Client: How does a small helical binder grip a surface where many charged side chains, mostly acidic, surround a few greasy ones? That is the problem at this site on dihydroneopterin aldolase from an Opitutae bacterium.

Target: MPLQKGLKSSAFMMFQKPRKPSKSQRNSQLMLKVSRKKHMGKILLEGIEVMVRIGLLEEELYAPQDLLLSVEIEHDFSKITETDEVEDGIDYRNIVDHTRDFSQAYDGKTLEKYASLLAEDLKGKFGAQRVRLSVDKPRYVKKLGLRQIRVEVEC

Starting minibinder: MRPRRDALDPKTPADLRALAREIKRLLRRAHARGAISDDAFERMIEQTDENLRRGSRDLLRWYLAYLRKRQ

Folding the sequences together gives this model.
């Protein structure tokens, strides 16, 4: 909603001599101005389980891998905090559903490319200012003598 | 098949076990015809059991569909 005045004034109501706002109307106008202040926030979804076809090994072509994802989305909360309407923010279910749809359709060779493409796709899809994606790959961790394989990207 | 309550409602534990049983049946068939190695077979059985234990309905459904396309 645009501010109606620079200085209350009367650019659009000049010939109608502005009515004095009541105390309730002035308080409402102040709240609207405060609510338009930019308010960056973060949404963190941890533990998104997906199964993705990644790799060149024959086993990986027949046996897609379980991945555990964490998605952090930085987003401007100003509108939803002003209106308190779910439609003015990001529905967490849509983030999860889109992540799963992307993963189910993915067919590629490297975890790094998967993670990078998914993070960029999430950023564009949800209009985020920043996305951080963490991907835990449990397959082959023990075979390689490791405690964890994790790829993390930010865009 | 019993009527579903809601598209977003989780399946009963019996439904999840049925998904896992069918996945394992297809894995055994692929293994018997030489399409997957002993190691890959054991790994995918373990992964299916883990998904069942965690109640991961979407993973079980997706993997069943994936295997059916590779019959």
């Amino acid at each position: 909603m645009p501010l109606q005045k620079g200085l209350k004034s009367s650019a659009f109501m000049m010939f109608q001599k502005p009515r004095k706002p009541s105390k309730s109307q002035r308080n409402s106008q102040l709240m609207l101005k405060v609510s338009r202040k930019k308010h960056m926030g973060k949404i963190l979804l941890e533990g998104i389980e997906v199964m993705v076809r990644i790799g060149l090994l024959e086993e990986e072509l027949y046996a897609p891998q379980d991945l555990l994802l964490s998605v952090e989305i930085e987003h401007d909360f100003s509108k939803i905090t002003e209106t308190d309407e779910v439609e003015d923010g990001i529905d967490y279910r849509n983030i999860v559903d889109h992540t799963r749809d992307f993963s189910q359709a993915y067919d590629g060779k490297t975890l790094e490319k998967y993670a990078s493409l998914l993070a960029e796709d999430l950023k564009g899809k949800f209009g985020a200012q920043r996305v951080r994606l963490s991907v835990d790959k449990p397959r082959y961790v023990k075979k390689l003598g490791l405690r964890q394989i994790r790829v993390e990207v930010e865009c | 098949m019993r009527p579903r309550r809601d598209a977003l409602d989780p399946k009963t534990p019996a439904d999840l076990r049925a998904l896992a049983r069918e996945i394992k049946r297809l894995l055994r068939r692929a293994h018997a015809r030489g399409a997957i190695s002993d190691d890959a077979f054991e790994r995918m059985i373990e992964q299916t059991d883990e998904n069942l234990r965690r109640g991961s309905r979407d993973l079980l459904r997706w993997y069943l569909a994936y295997l059916r396309k590779r019959q």

Consultant: It has to cover nonpolar surface without stranding charges away from water. The starting binder lays its second and third helices over the target's M51, A63 and P64, with the target's E49, E59, D66, R100 and R139 around them. All structures here are computed, and every verdict on binding comes from a prediction about the interface, not a measurement. Each candidate carries mutations in the binder and is compared with the template, the best design so far.

Client: What does M44->D do, in the second helix?

Consultant: It is predicted to be harmful. The methionine rests against target A63, whereas the aspartate version finds no reliable binding position. A short, charged side chain probably suits that nonpolar spot poorly.

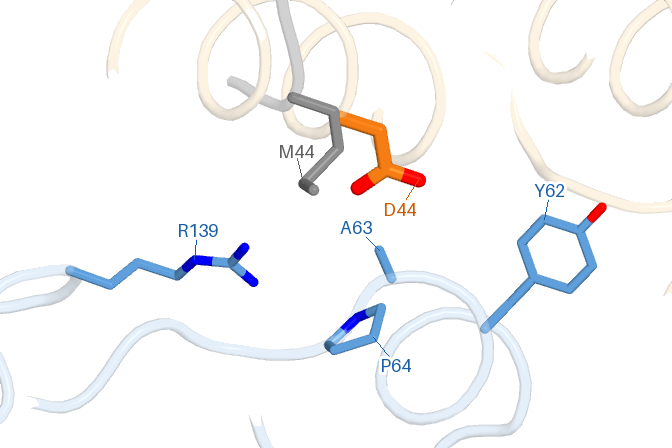
M44->D near target Y62, A63, P64 and R139, with the old side chain gray, the new one orange and target residues blue. Throughout, dashed lines are the polar contacts of just the one model drawn; the text goes by what most predictions agree on, which may be fewer bonds.

Client: And A40->L, a turn earlier?

Consultant: Predicted affinity rises, and this candidate becomes the template. Alanine touches only target E59; leucine also reaches target A63, plausibly covering more nonpolar surface. Binder I36 now meets target E59 too, and binder N51 hydrogen-bonds to target D66.

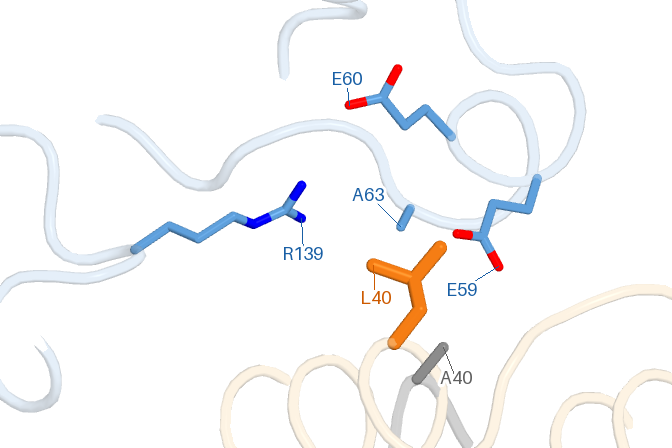
A40->L near target E59, E60, A63 and R139.

Client: What about Q47->L, further along that helix?

Consultant: Predicted affinity falls. Glutamine lies against target D66 and hydrogen-bonds to the backbone of target P64. Leucine cannot make that bond, which may be why no dependable complex emerges.

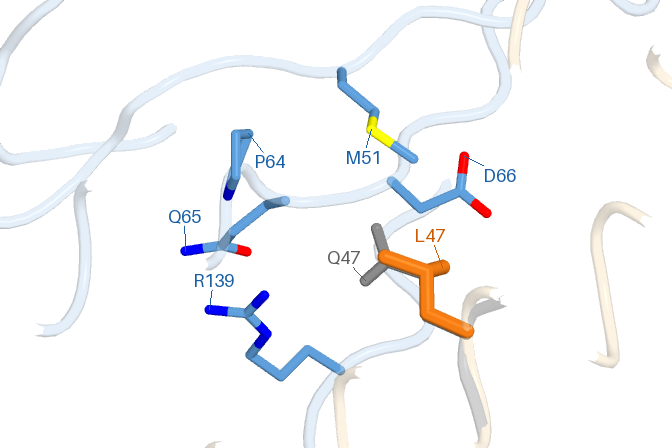
Q47->L overlaid on the template's pose, near target M51, P64, D66 and R139.

Client: Suppose M44->D is made with L40 in place?

Consultant: It is predicted to be very harmful. Methionine's contact with target A63 again gives way to an uncertain placement of the binder, so the leucine does not compensate.

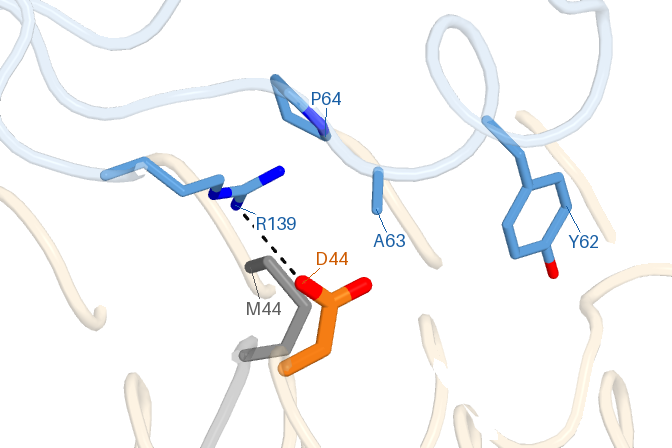
M44->D near target Y62, A63, P64 and R139.

Client: How does L67->S fare, in the third helix?

Consultant: Predicted affinity falls sharply. Leucine only grazes target Y62, yet with serine the binder has no convincing position. So faint a contact doesn't explain this; perhaps leucine supports the binder's own fold.

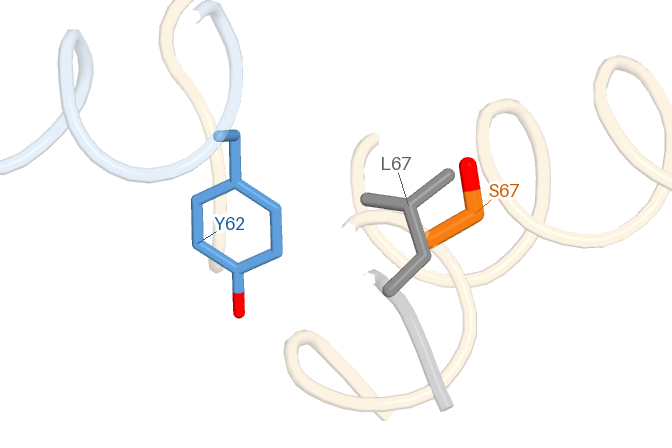
L67->S overlaid on the template's pose, near target Y62.

Client: And R28->K, in the first helix?

Consultant: That is predicted to be harmless, with no real gain. Neither side chain keeps contact with the target, and the positive charge is preserved.

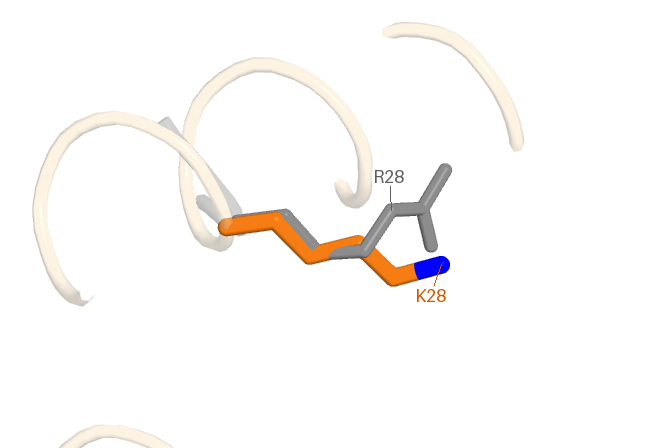
R28->K, with no target residue close enough to draw.

Client: What happens with Q47->W?

Consultant: The mutation is predicted to be harmful. Tryptophan lies against target M51 and D66 but gives up glutamine's bond to the target backbone. New salt bridges form elsewhere, while binder N51 and S56 lose their hydrogen bonds and binder L59 leaves target M51. The bulky ring may be displacing its neighbors.

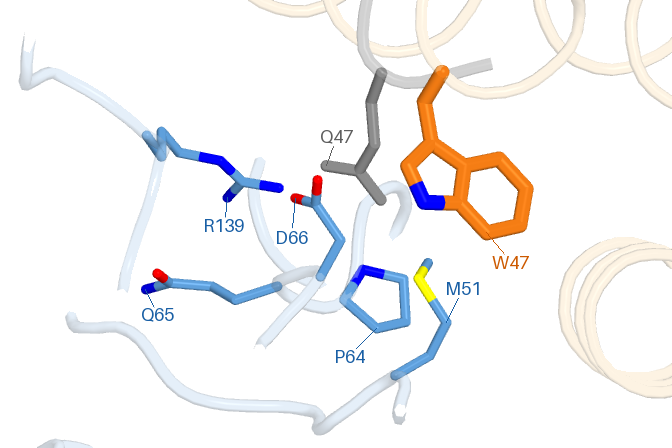
Q47->W near target M51, P64, Q65, D66 and R139.

Client: What about L59->A, in the third helix?

Consultant: Predicted affinity falls steeply. Leucine covers target E49, V50 and M51, and with alanine no trustworthy arrangement appears. A lone methyl group is probably too short to reach that strand.

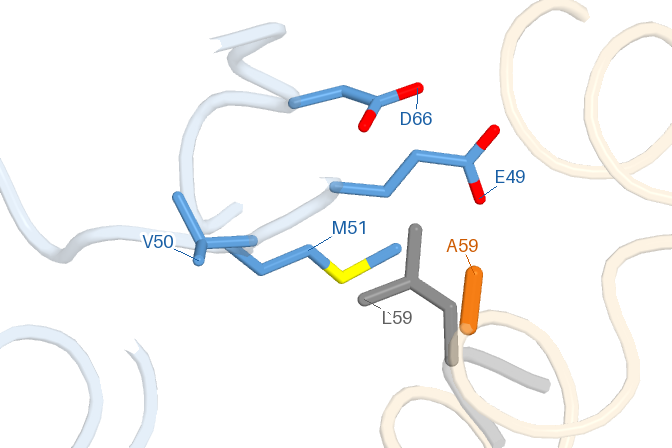
L59->A overlaid on the template's pose, near target E49, V50, M51 and D66.

Client: And I36->V, in the loop before the second helix?

Consultant: Predicted affinity stays about level, so the template keeps isoleucine. It touches target E59 and Y62, while the smaller valine retains only Y62. The extra reach seems to matter little.

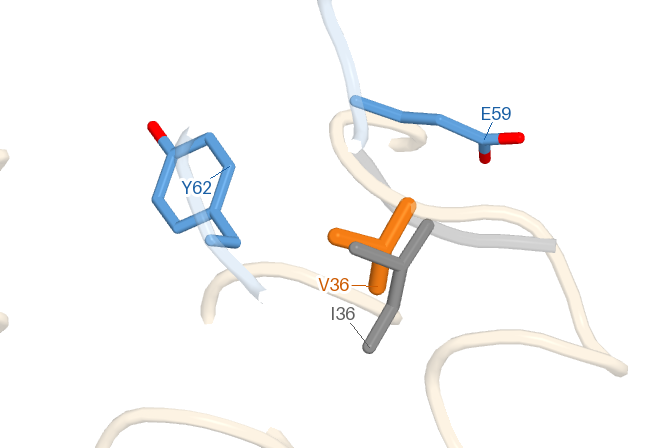
I36->V near target E59 and Y62.

Client: What does Q47->K do?

Consultant: It is predicted to be helpful, and lysine enters the template. It stays against target D66, although glutamine's backbone bond disappears, as do the hydrogen bonds from binder N51 and S56. Binder L67 settles against target Y62. A positive charge near the acidic target D66 and E49 is a likely reason for the gain, though lysine shows no salt bridge in this candidate.

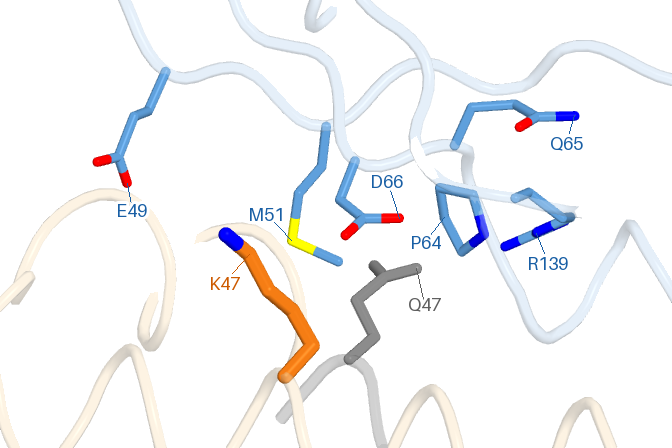
Q47->K near target E49, M51, P64, D66 and R139.

Client: And N51->Q, a turn further on?

Consultant: The change is predicted to be harmless, but it isn't carried forward. Either amide merely brushes target M51. Binder L59 regains a contact with target E49, to no clear benefit.

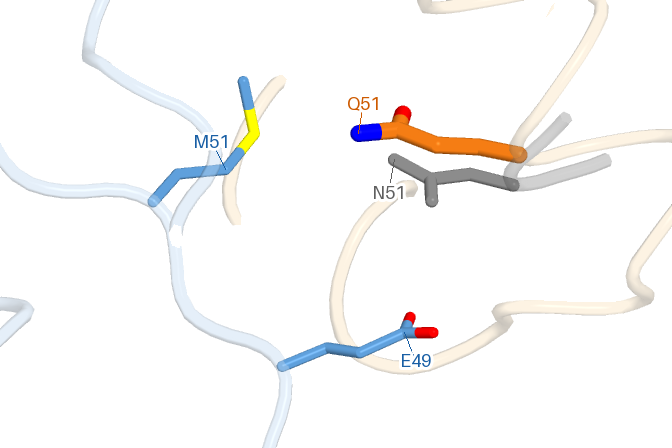
N51->Q near target E49 and M51.

Client: What if K47->Q comes together with Y66->M, in the third helix?

Consultant: Predicted affinity falls a long way. In the template, lysine meets target D66, while tyrosine lies against target R53, L61 and P64 and hydrogen-bonds to the L61 backbone. The double mutant has no reliable placement, and this candidate alone cannot divide the blame.

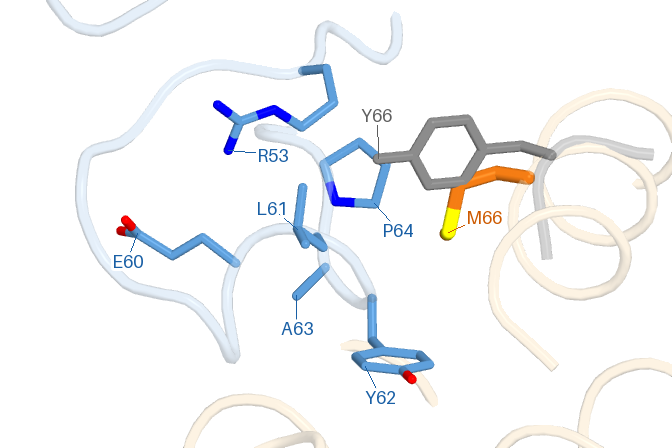
Y66->M overlaid on the template's pose, near target R53, L61, Y62 and P64.

Client: Then Y66->M by itself?

Consultant: It is predicted to be harmful, though less so, which suggests that removing the lysine adds to the pair's loss. Methionine touches target R53, Y62 and P64, but it has no hydroxyl, and the bond to target L61 vanishes. A new bond from binder W62 to the backbone of target Q104 apparently doesn't make up for it.

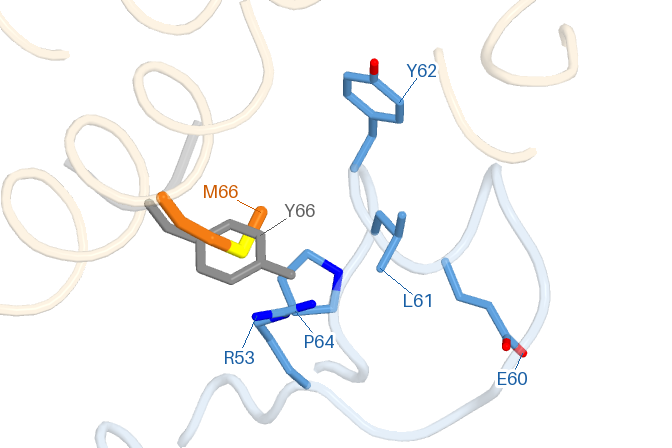
Y66->M near target R53, L61, Y62 and P64.

Client: And W62->R, also in the third helix, together with Y66->M?

Consultant: Predicted affinity rises greatly, and both mutations join the template. Tryptophan lies over target M51, P64 and Q104. Arginine instead runs along target R100 and Q104, hydrogen-bonds to Q104 and forms a salt bridge with target D101. Methionine, lacking tyrosine's bond to target L61, now touches target M51, V52, P64 and Q104, and its backbone bonds to target R53. Binder D39 also pairs with target R139.

Since Y66->M alone lowers predicted affinity, arginine makes the difference in this background, perhaps partly by freeing nonpolar surface for methionine. Whether it would help beside tyrosine is unknown.

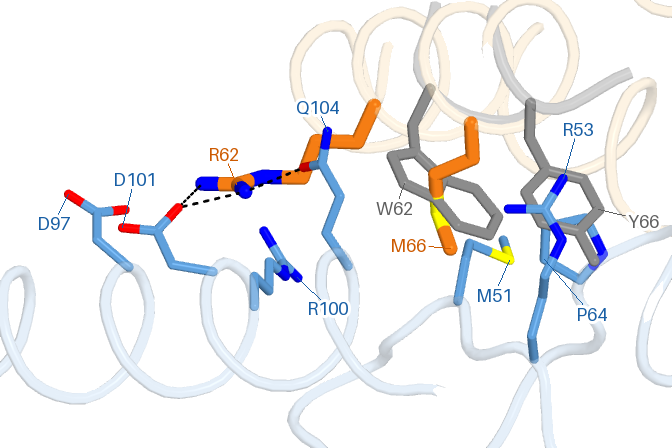
W62->R and Y66->M near target M51, R53, P64, R100, D101 and Q104.

Client: What about M44->Y?

Consultant: That one is predicted to be harmful. Methionine now sits against target M51 and Q65. Tyrosine touches target M51, A63 and P64, and hydrogen-bonds to target R139 and the backbone of target P64 and D66. However, binder S37 loses its bonds to target E59, and binder Y63 loses its bond to target P64. Fitting the ring in may cost more than it returns.

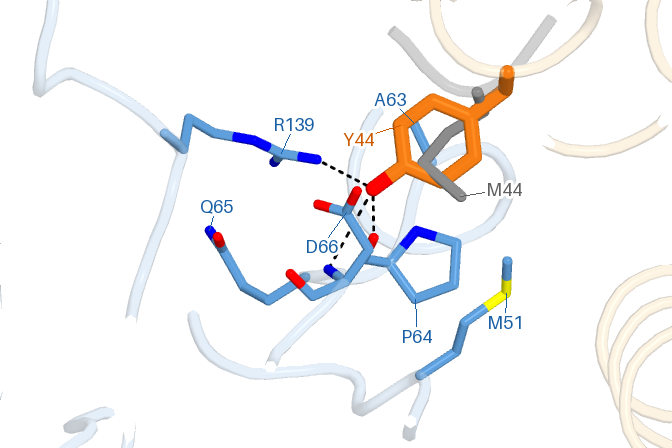
M44->Y near target M51, A63, P64, Q65, D66 and R139.

Client: And K47->W?

Consultant: Predicted affinity falls heavily. In this template, lysine forms salt bridges with target E49 and D66. A large neutral ring cannot replace them, which probably explains why no credible complex appears.

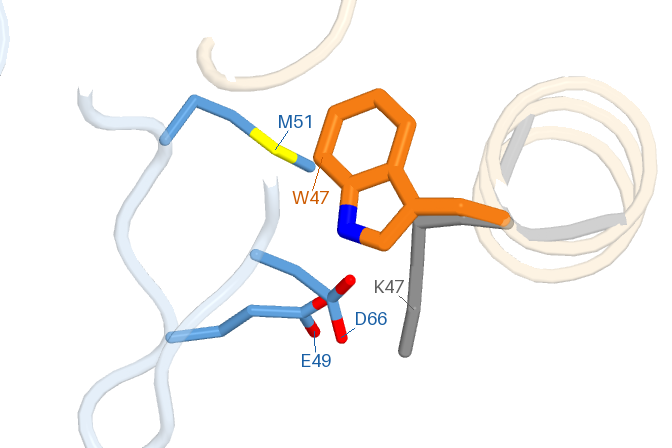
K47->W overlaid on the template's pose, near target E49, M51 and D66.

Client: Which design comes out best, and what does this target want?

Consultant: The best carries A40->L, Q47->K, W62->R and Y66->M, and is predicted to bind far better than the start, with a confidently modelled interface.

Final design: MRPRRDALDPKTPADLRALAREIKRLLRRAHARGAISDDLFERMIEKTDENLRRGSRDLLRRYLAMLRKRQ

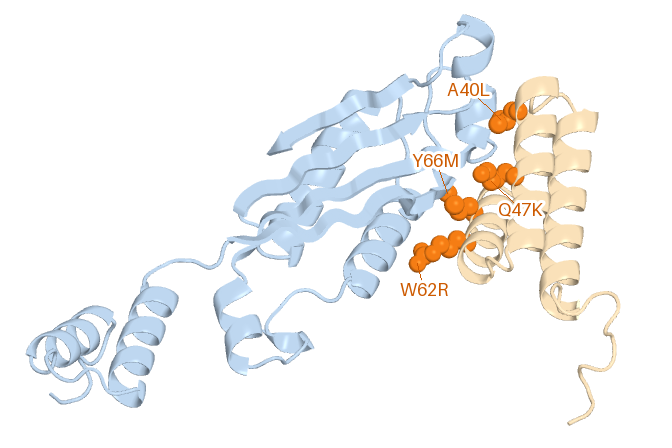
The final complex, target pale blue and binder pale orange, with side chains that differ from the start as orange spheres.

Consultant: The predictions favor a nonpolar center bordered by matched charges. Binder M44, Y63 and M66 cover the patch around target M51 and P64, with methionine at 66 favored only alongside R62. Leucine is preferred to alanine at binder positions 40 and 59, and to serine at 67. Long, positive side chains suit binder position 47, facing target E49 and D66, and position 62, facing target D101. Binder D39 and D58 answer target R139 and R100, though neither is varied here.

Conservative swaps at binder positions 28, 36 and 51 change little. The predictions argue against aspartate or tyrosine at binder position 44 and leucine or tryptophan at 47, and against adding bulk for new contacts when it costs existing ones.